# Fitting an antibody to a mixed surface on a DUF7344 protein

This site posed a problem of mixed chemistry. A helix rich in acidic residues ran beside hydrophobic side chains and a short strand, so a binder had to accommodate charge, nonpolar surface and exposed backbone together. The target was a DUF7344 domain-containing protein from Halomicroarcula, and the binder was an antibody Fv.

Target sequence: MAAQRSEPGPDELPERVVSDFLSADTCRVALSILDERGEPMVVEDLATAVVAARDDVAASDVTDGDRAAVCEELYDEHIPKLTATGVLSYDSMLGTVTLLRRGLVGRGRA

Starting binder: VH: QVQLLQSGAELVRPGSSVKISCKASGYTFTDFFIHWVKQRPGQGLEWIGQIDPGTDNTHYNGNFRDKATLTADKSSSTAYMHLSSLTSEDSAVYFCARMDPNRPWLDYWGQGTLVTVSA VL: DIQMTQSPASLSVSVGETVTITCRASENIHLLLIWYQQKQGKSPQLLVYAAVMLADGVPSRFSGSGSGTQYSLKINSLQSEDFGSYYCQHLNLRSSTFGAGTKLEIK

This is the structural model for those sequences.
């Protein structure tokens, strides 16, 4: 049986891991979008939302190239690290991500 | 318990091909990726590629793109690797290994399959 | 493709010594680095994931560190069961590269 990783270990992740998440604009914006939405997102839709937010454009103005570049960055760099640390879950059959740990981007809930 | 059981050793001639199987048990086959890894005698590990049995998506190390073909049979919970145009450089132990896409590391490994390519 | 340069290739050391093994990536791999131990005749076993996270059940004498392109595995106060081969791996959802390995032998 594979161990369930719906949440990281101790409440605090190592500082260098958190700093790495926040040093990439794509990762920081993606986490903020997921936190704001509060629901699972298809990775391609998340990529579109990231481009739109980052470039201050309407989602309909996001080019296929810009969406594809962010989508590649999410798959190659961010999703594997965020899932390994319990921040996200990734559903490979649906191609969706769900935020599991809130507050890392500084948008706290009180 | 989780087990990956690989097919037995192969002794083959240069220029031929071989198909290695990796039968999974103890978990839901389509929920995990299967990776394939080469280890030449006395040498290190070399990643060949991966397959997602749930979608049949594959990704390969560029060095193996024309050498290896990965497939999966959901009905038998078995992953396969086909190696073509064998040379002595292909003599190695080949492992299959499992990865939870939410915990991206290789958690369970098969016992390895020795392939010997000999003239 | 990402290249992983692991060093040293081998070490001959005594029980109780402290060992550091390094991996250098050809580009920033953003902590997507895993360490495995492989005992003679066995399959590799996970030690560290996300470069710095110790896997469950792994003794605290093991630790991972690094960022960017430079990563290390440290083993404090070696025990007799720690001899074997060690591999780093860069792994994301679509590709992977192993380091060449480090064979840790009894002096």
């Amino acid at each position: 049986m594979a161990a369930q990783r719906s949440e990281p270990g101790p409440d605090e992740l190592p500082e260098r891991v958190v700093s790495d998440f926040l040093s990439a604009d794509t990762c920081r914006v993606a986490l903020s979008i997921l936190d704001e939405r509060g629901e699972p997102m298809v990775v391609e839709d998340l990529a579109t939302a990231v481009v739109a937010a980052r470039d201050d454009v309407a989602a309909s103005d996001v080019t296929d190239g810009d969406r594809a570049a962010v989508c590649e960055e999410l798959y190659d760099e961010h999703i594997p690290k965020l899932t390994a640390t319990g921040v996200l879950s990734y559903d490979s059959m649906l191609g969706t991500v769900t935020l599991l740990r809130r507050g890392l981007v500084g948008r706290g809930r009180a | 318990q989780v087990q990956l059981l690989q097919s037995g050793a192969e002794l083959v001639r240069p220029g031929s091909s071989v198909k290695i199987s990796c039968k999974a048990s103890g978990y839901t086959f389509t929920d995990f990726f299967i990776h394939w890894v080469k280890q030449r005698p006395g040498q290190g590990l070399e990643w060949i590629g991966q397959i997602d049995p749930g979608t049949d998506n594959t990704h390969y190390n560029g060095n193996f793109r024309d050498k290896a073909t990965l497939t999966a049979d959901k009905s038998s919970s078995t992953a396969y690797m086909h190696l073509s145009s064998l040379t002595s450089e292909d003599s190695a132990v080949y492992f299959c290994a499992r990865m939870d896409p939410n915990r991206p590391w290789l958690d369970y490994w098969g016992q390895g399959t020795l392939v010997t390519v000999s003239a | 493709d990402i290249q992983m340069t692991q060093s040293p290739a081998s070490l001959s050391v005594s029980v109780g010594e402290t060992v550091t093994i390094t991996c250098r990536a050809s580009e920033n791999i953003h902590l997507l680095l895993i360490w495995y131990q492989q005992k003679q005749g066995k399959s590799p076993q996970l030690l560290v994931y996300a470069a710095v996270m110790l896997a469950d059940g792994v003794p605290s004498r093991f630790s991972g560190s690094g960022s960017g392109t430079q990563y290390s595995l440290k083993i404090n106060s070696l025990q007799s069961e720690d001899f074997g081969s060690y591999y780093c791996q860069h792994l994301n959802l679509r590709s992977s590269t192993f380091g060449a390995g480090t064979k840790l032998e009894i002096k």

Numbering runs sequentially along each chain; binder residues are marked VH or VL, and the rest are the target's. Every structure, gain, loss and tie here was computed, not measured. Each mutant was compared with the parent sequence, meaning the best design up to that point.

## VL: H to N at position 30, N to K at 92, L to F at 93

Together, these replacements were predicted to make a poorer binder than the parent sequence. VL H30 had hydrogen-bonded to E77 and K81, VL N92 to the D76 backbone, and VL L93 had rested against Y75, I79 and Y90. The mutant could not be placed reliably, and no single replacement could be blamed.

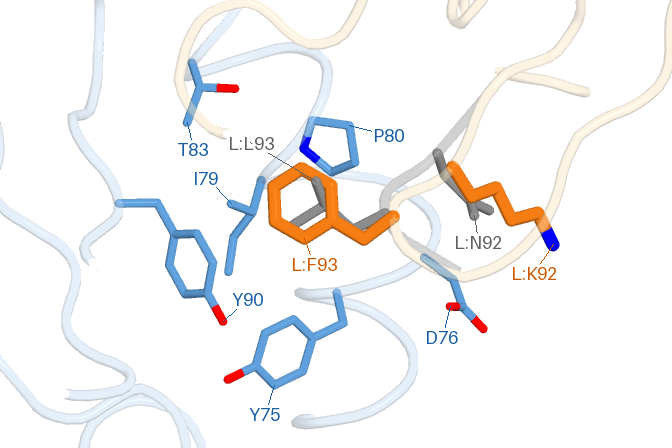
VL L to F at position 93 and N to K at 92 near target D76, I79 and Y90, with old side chains gray, new ones orange and target residues blue. Throughout, dashed lines are the polar contacts of just the one model drawn; the description keeps to bonds found in a majority of the models.

## VL: L to Y at position 93

The predicted effect of this CDR-L3 replacement on affinity was strongly beneficial. Tyrosine kept leucine's contacts with Y75, I79 and Y90, reached P80 and hydrogen-bonded to T83. A ring tipped with a hydroxyl plausibly suited this hydrophobic patch with a polar edge. VL R94 also gained a salt bridge to E72. This became the parent sequence.

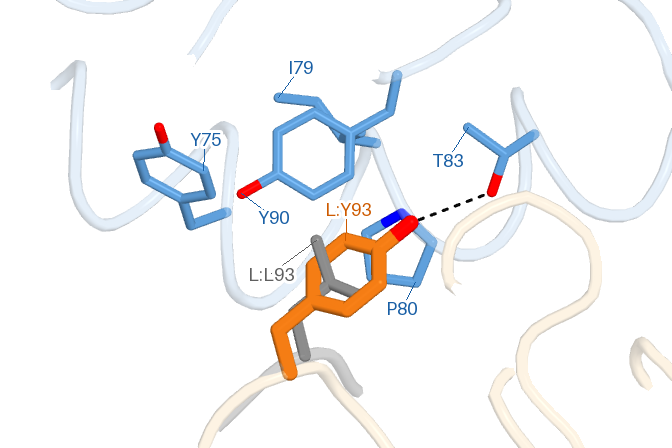
VL L to Y at position 93, with target Y75, I79, P80, T83 and Y90.

## VL: N to L at position 92

According to the model, leucine here likely diminished binding severely. It still touched D76, but could not make asparagine's hydrogen bond to that residue's backbone. Next door, VL R94 lost its salt bridges to E72 and D76, suggesting that the asparagine helped position the loop.

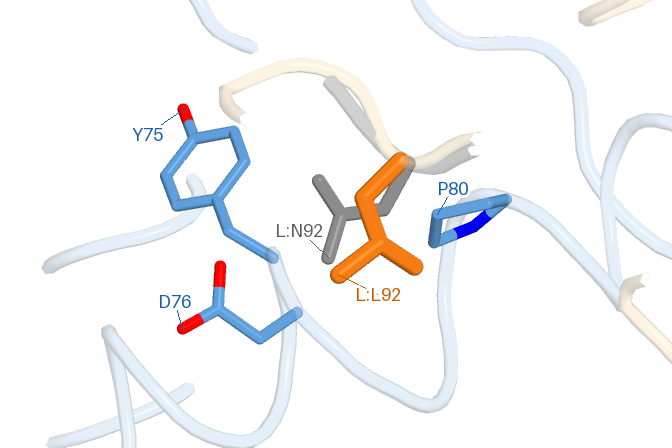
VL N to L at position 92, with target Y75, D76 and P80.

## VL: Y to W at position 93

For the tryptophan mutant, the computed verdict was a badly impaired binder. The larger ring met Y75, I79, P80 and Y90 as before, but the hydrogen bond to T83 vanished, and VH P101 slipped off S92. Aromatic bulk apparently could not stand in for tyrosine's shape and hydroxyl.

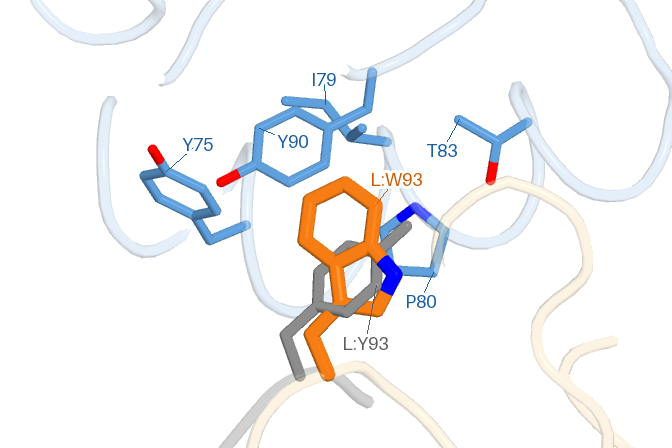
VL Y to W at position 93, with target Y75, I79, P80, T83 and Y90.

## VH: D to H at position 52

Against the parent sequence, this CDR-H2 replacement was predicted to give a better binder. Aspartate had only grazed S92. Histidine hydrogen-bonded to it and lay against both S92 and M93, although VH F33 lost its own S92 contact. The polar ring probably offered this loop a better surface than a short carboxylate. It was carried forward.

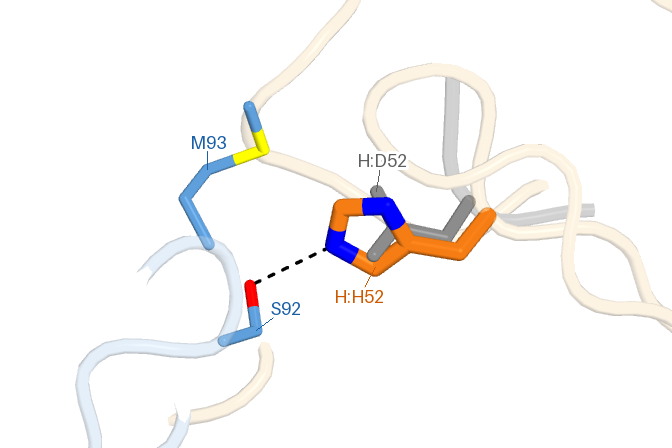
VH D to H at position 52, with target S92 and M93.

## VL: L to N at position 32

No real effect on affinity was expected from this CDR-L1 replacement. Leucine had leaned on E77, P80 and K81; asparagine kept P80 and hydrogen-bonded to the backbone of E77 and K81. The polar gains perhaps just offset the lost packing, and leucine stayed.

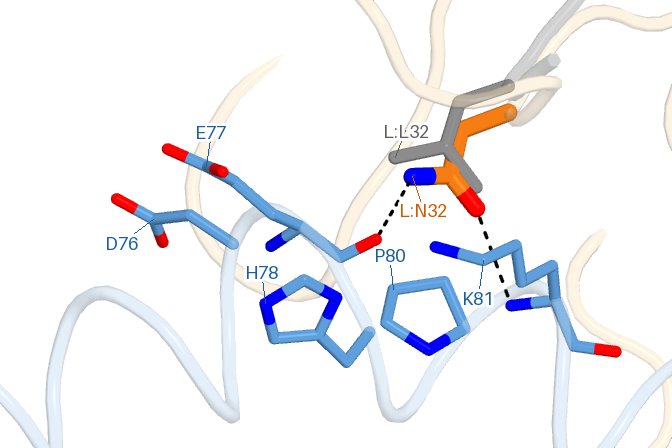
VL L to N at position 32, with target E77, P80 and K81.

## VL: H to W at position 30

In the model, tryptophan here likely left binding about where it was. It preserved histidine's contact with E77 and the backbone hydrogen bond to K81, while adding contact with A24 and a hydrogen bond to E77. These additions brought no evident benefit, and the parent sequence stood.

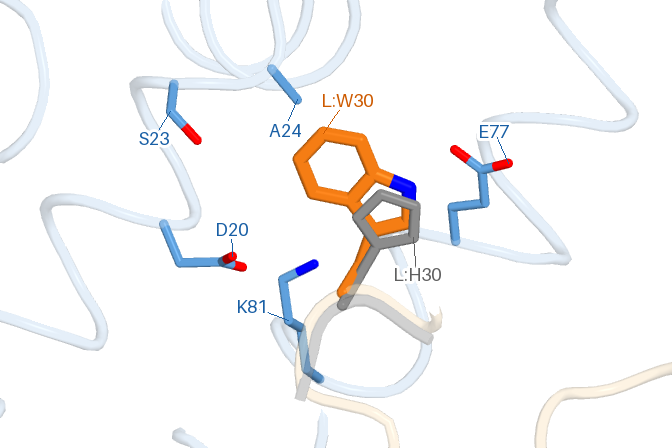
VL H to W at position 30, with target A24, E77 and K81.

## VH: N to I at position 102

This CDR-H3 mutant was predicted to be a greatly impaired binder. Asparagine had lain along S89 and Y90, hydrogen-bonding to the Y90 backbone. Isoleucine instead touched T83, with its main chain bonding to T83 and A84. Those bonds apparently could not make up for the amide's hold on the strand.

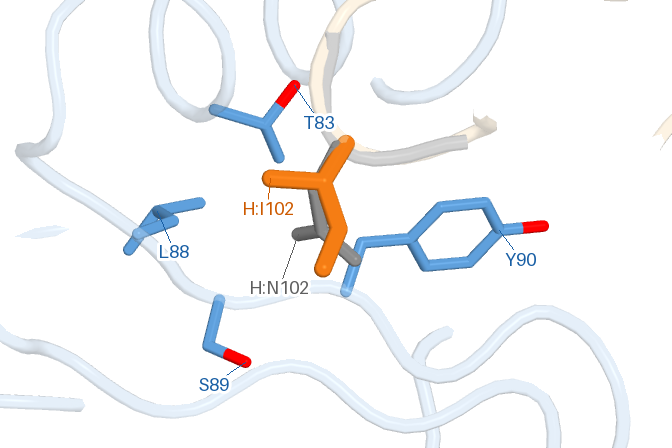
VH N to I at position 102, with target T83, S89 and Y90.

## VH: T to I at position 30, R to K at 103; VL: D to H at 56

These replacements were predicted to leave the binder essentially unchanged. VH position 30 only brushed M93 with either side chain, and the other positions had no lasting target contact before or after. None was kept.

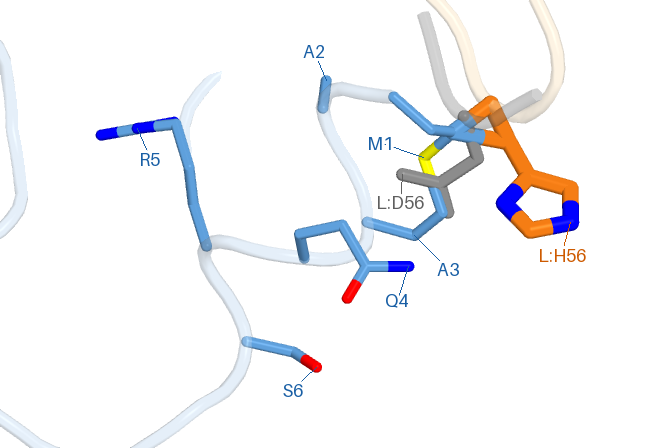
VL D to H at position 56, with target residues M1 through S6.

## VH: D to G at position 107

The expected effect of glycine on affinity was negligible. Neither it nor the aspartate engaged the target consistently. VH N102, in the same loop, lost contact with S89 at no apparent cost. The parent sequence was retained.

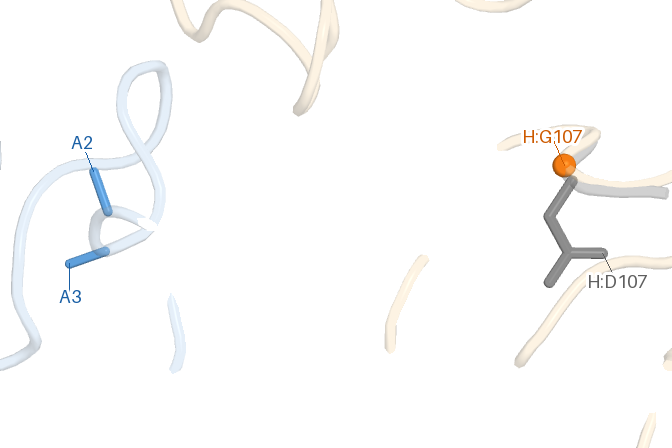
VH D to G at position 107, with target A2 and A3.

## VH: Y to P at position 108; VL: Y to E at 93, R to F at 94

By the model's account, this combination likely weakened binding drastically. VH Y108 had made no stable contact, but VL Y93 had covered the hydrophobic patch and VL R94 had paired with E72 and D76. No dependable structure emerged. Putting a carboxylate on that patch and removing a positive charge were plausible causes, though neither was isolated.

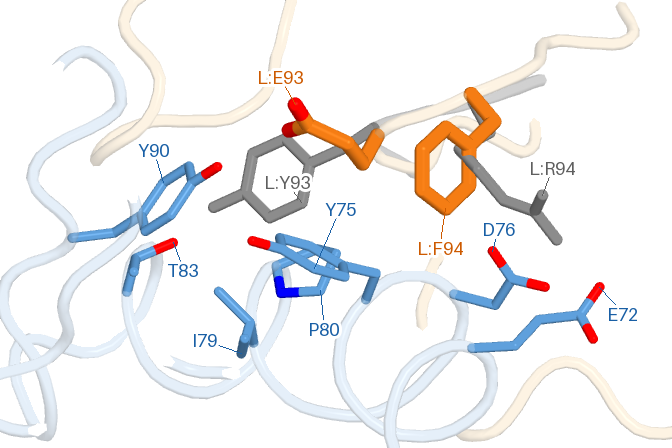
VL Y to E at position 93 and R to F at 94, with target E72, D76, I79 and Y90.

## VH: Y to W at position 108

The computed verdict on this mutant was an equivalent binder. Neither ring, at the end of CDR-H3, made sustained contact with the target, which probably explained the indifference. Tyrosine stayed.

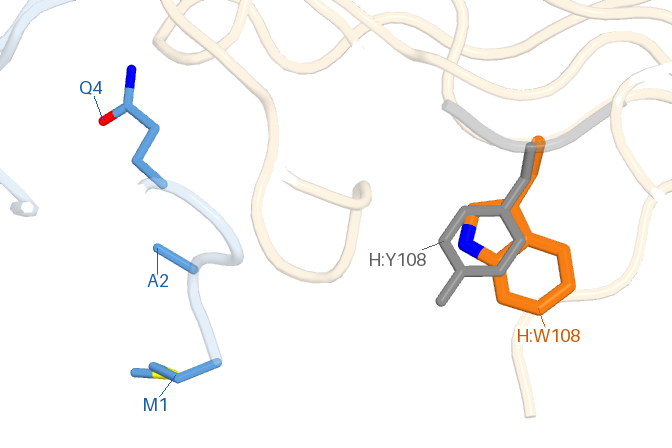
VH Y to W at position 108, with target M1, A2 and Q4.

## VL: Y to L at position 93

Restoring leucine was predicted to give a poorer binder than the parent sequence. It still met Y75, I79, P80 and Y90, but could not bond to T83, and VL Y49 lost contact with A84. Like the tryptophan mutant, it pointed to the value of tyrosine's hydroxyl.

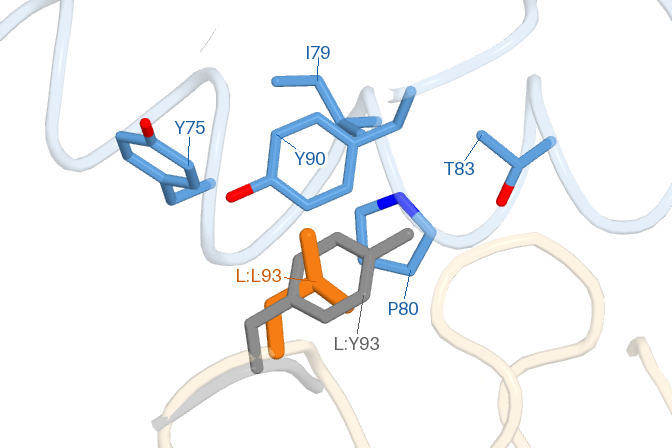
VL Y to L at position 93, with target Y75, I79, P80, T83 and Y90.

## VH: Y to S at position 108; VL: H to W at 30, L to N at 32

The joint effect on affinity was predicted to be beneficial. VL W30 spread beyond histidine's footprint to A24 and H78 and hydrogen-bonded to E77. VL N32 bonded to the backbone of E77 and K81, where leucine had only packed. VH S108, like the tyrosine, had no consistent contact.

Each VL replacement had been neutral alone, so they may have cooperated, but an indirect contribution from the serine could not be excluded. All three entered the parent sequence.

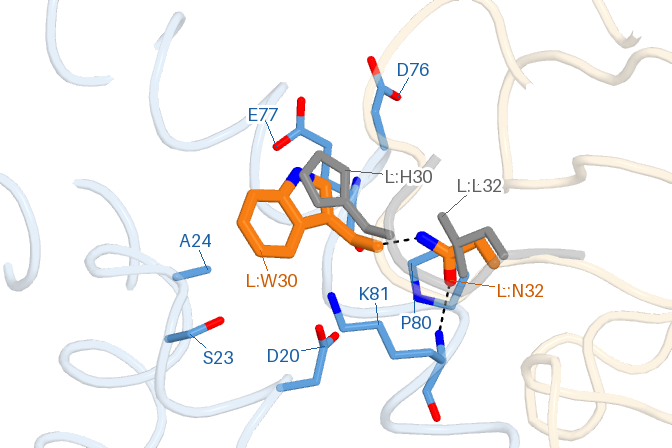
VL H to W at position 30 and L to N at 32, with target A24, E77, P80 and K81.

## VL: V to I at position 52

The model suggested that this CDR-L2 replacement made little difference to binding. Valine had touched R16, and the longer isoleucine also reached P14 and V17. The extra contact was perhaps too peripheral to matter, and valine remained.

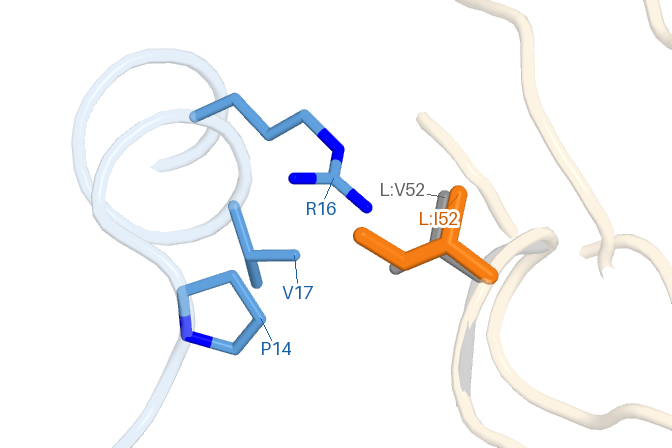
VL V to I at position 52, with target P14, R16 and V17.

## VH: P to N at position 101; VL: N to R at 32, N to R at 92

The predicted verdict here was a severely impaired binder. VH P101 had sat against Y90 and S92, its backbone bonded to T83, while both VL asparagines had bonded to the helix backbone. The mutant's placement was too uncertain to interpret. Arginines might complement nearby acids yet be too long for these spots, although losing the rigid proline could equally have mattered.

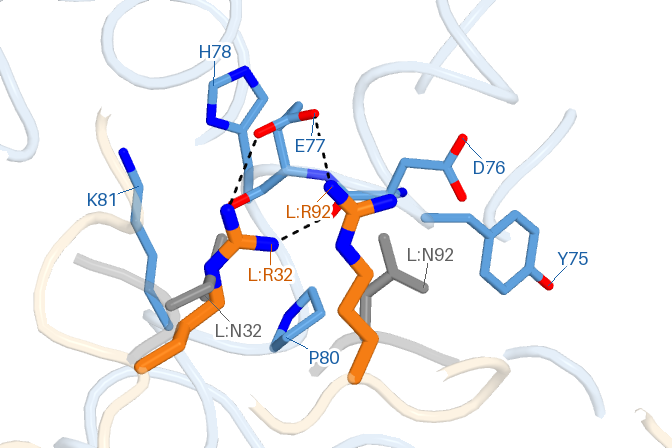
VL N to R at positions 32 and 92, with target D76, E77, P80 and K81.

## What the target wanted

The best design carried VH H52 and S108 with VL W30, N32 and Y93. It was predicted to bind far better than the start, with a confidently modelled interface.

Final binder: VH: QVQLLQSGAELVRPGSSVKISCKASGYTFTDFFIHWVKQRPGQGLEWIGQIHPGTDNTHYNGNFRDKATLTADKSSSTAYMHLSSLTSEDSAVYFCARMDPNRPWLDSWGQGTLVTVSA VL: DIQMTQSPASLSVSVGETVTITCRASENIWLNLIWYQQKQGKSPQLLVYAAVMLADGVPSRFSGSGSGTQYSLKINSLQSEDFGSYYCQHLNYRSSTFGAGTKLEIK

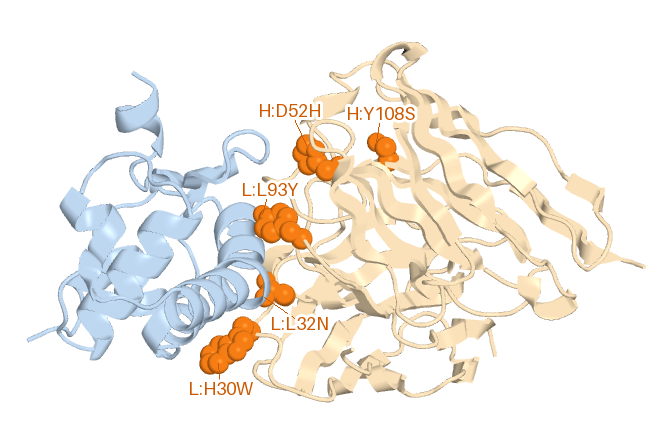
The final complex, with the target pale blue, the binder pale orange and side chains that differ from the start as orange spheres.

The predictions favored tyrosine at VL 93, covering I79, P80 and Y90 while bonding to T83. They favored small amides at VL 92 and VH 102, bonding to the backbone of D76 and Y90 respectively, and histidine at VH 52 against S92 and M93. Tryptophan at VL 30 and asparagine at VL 32 engaged E77 and K81, but were favored only together, alongside VH S108. VL R94 supplied a positive charge for D76 and VH P101 a rigid contact with Y90, though neither was tested alone.

The predictions argued against hydrophobic replacements for the amides at VL 92 and VH 102, and against leucine or tryptophan at VL 93. Extra contact at the rim earned little by itself. What this surface appeared to reward was close packing joined to a well-placed hydrogen bond.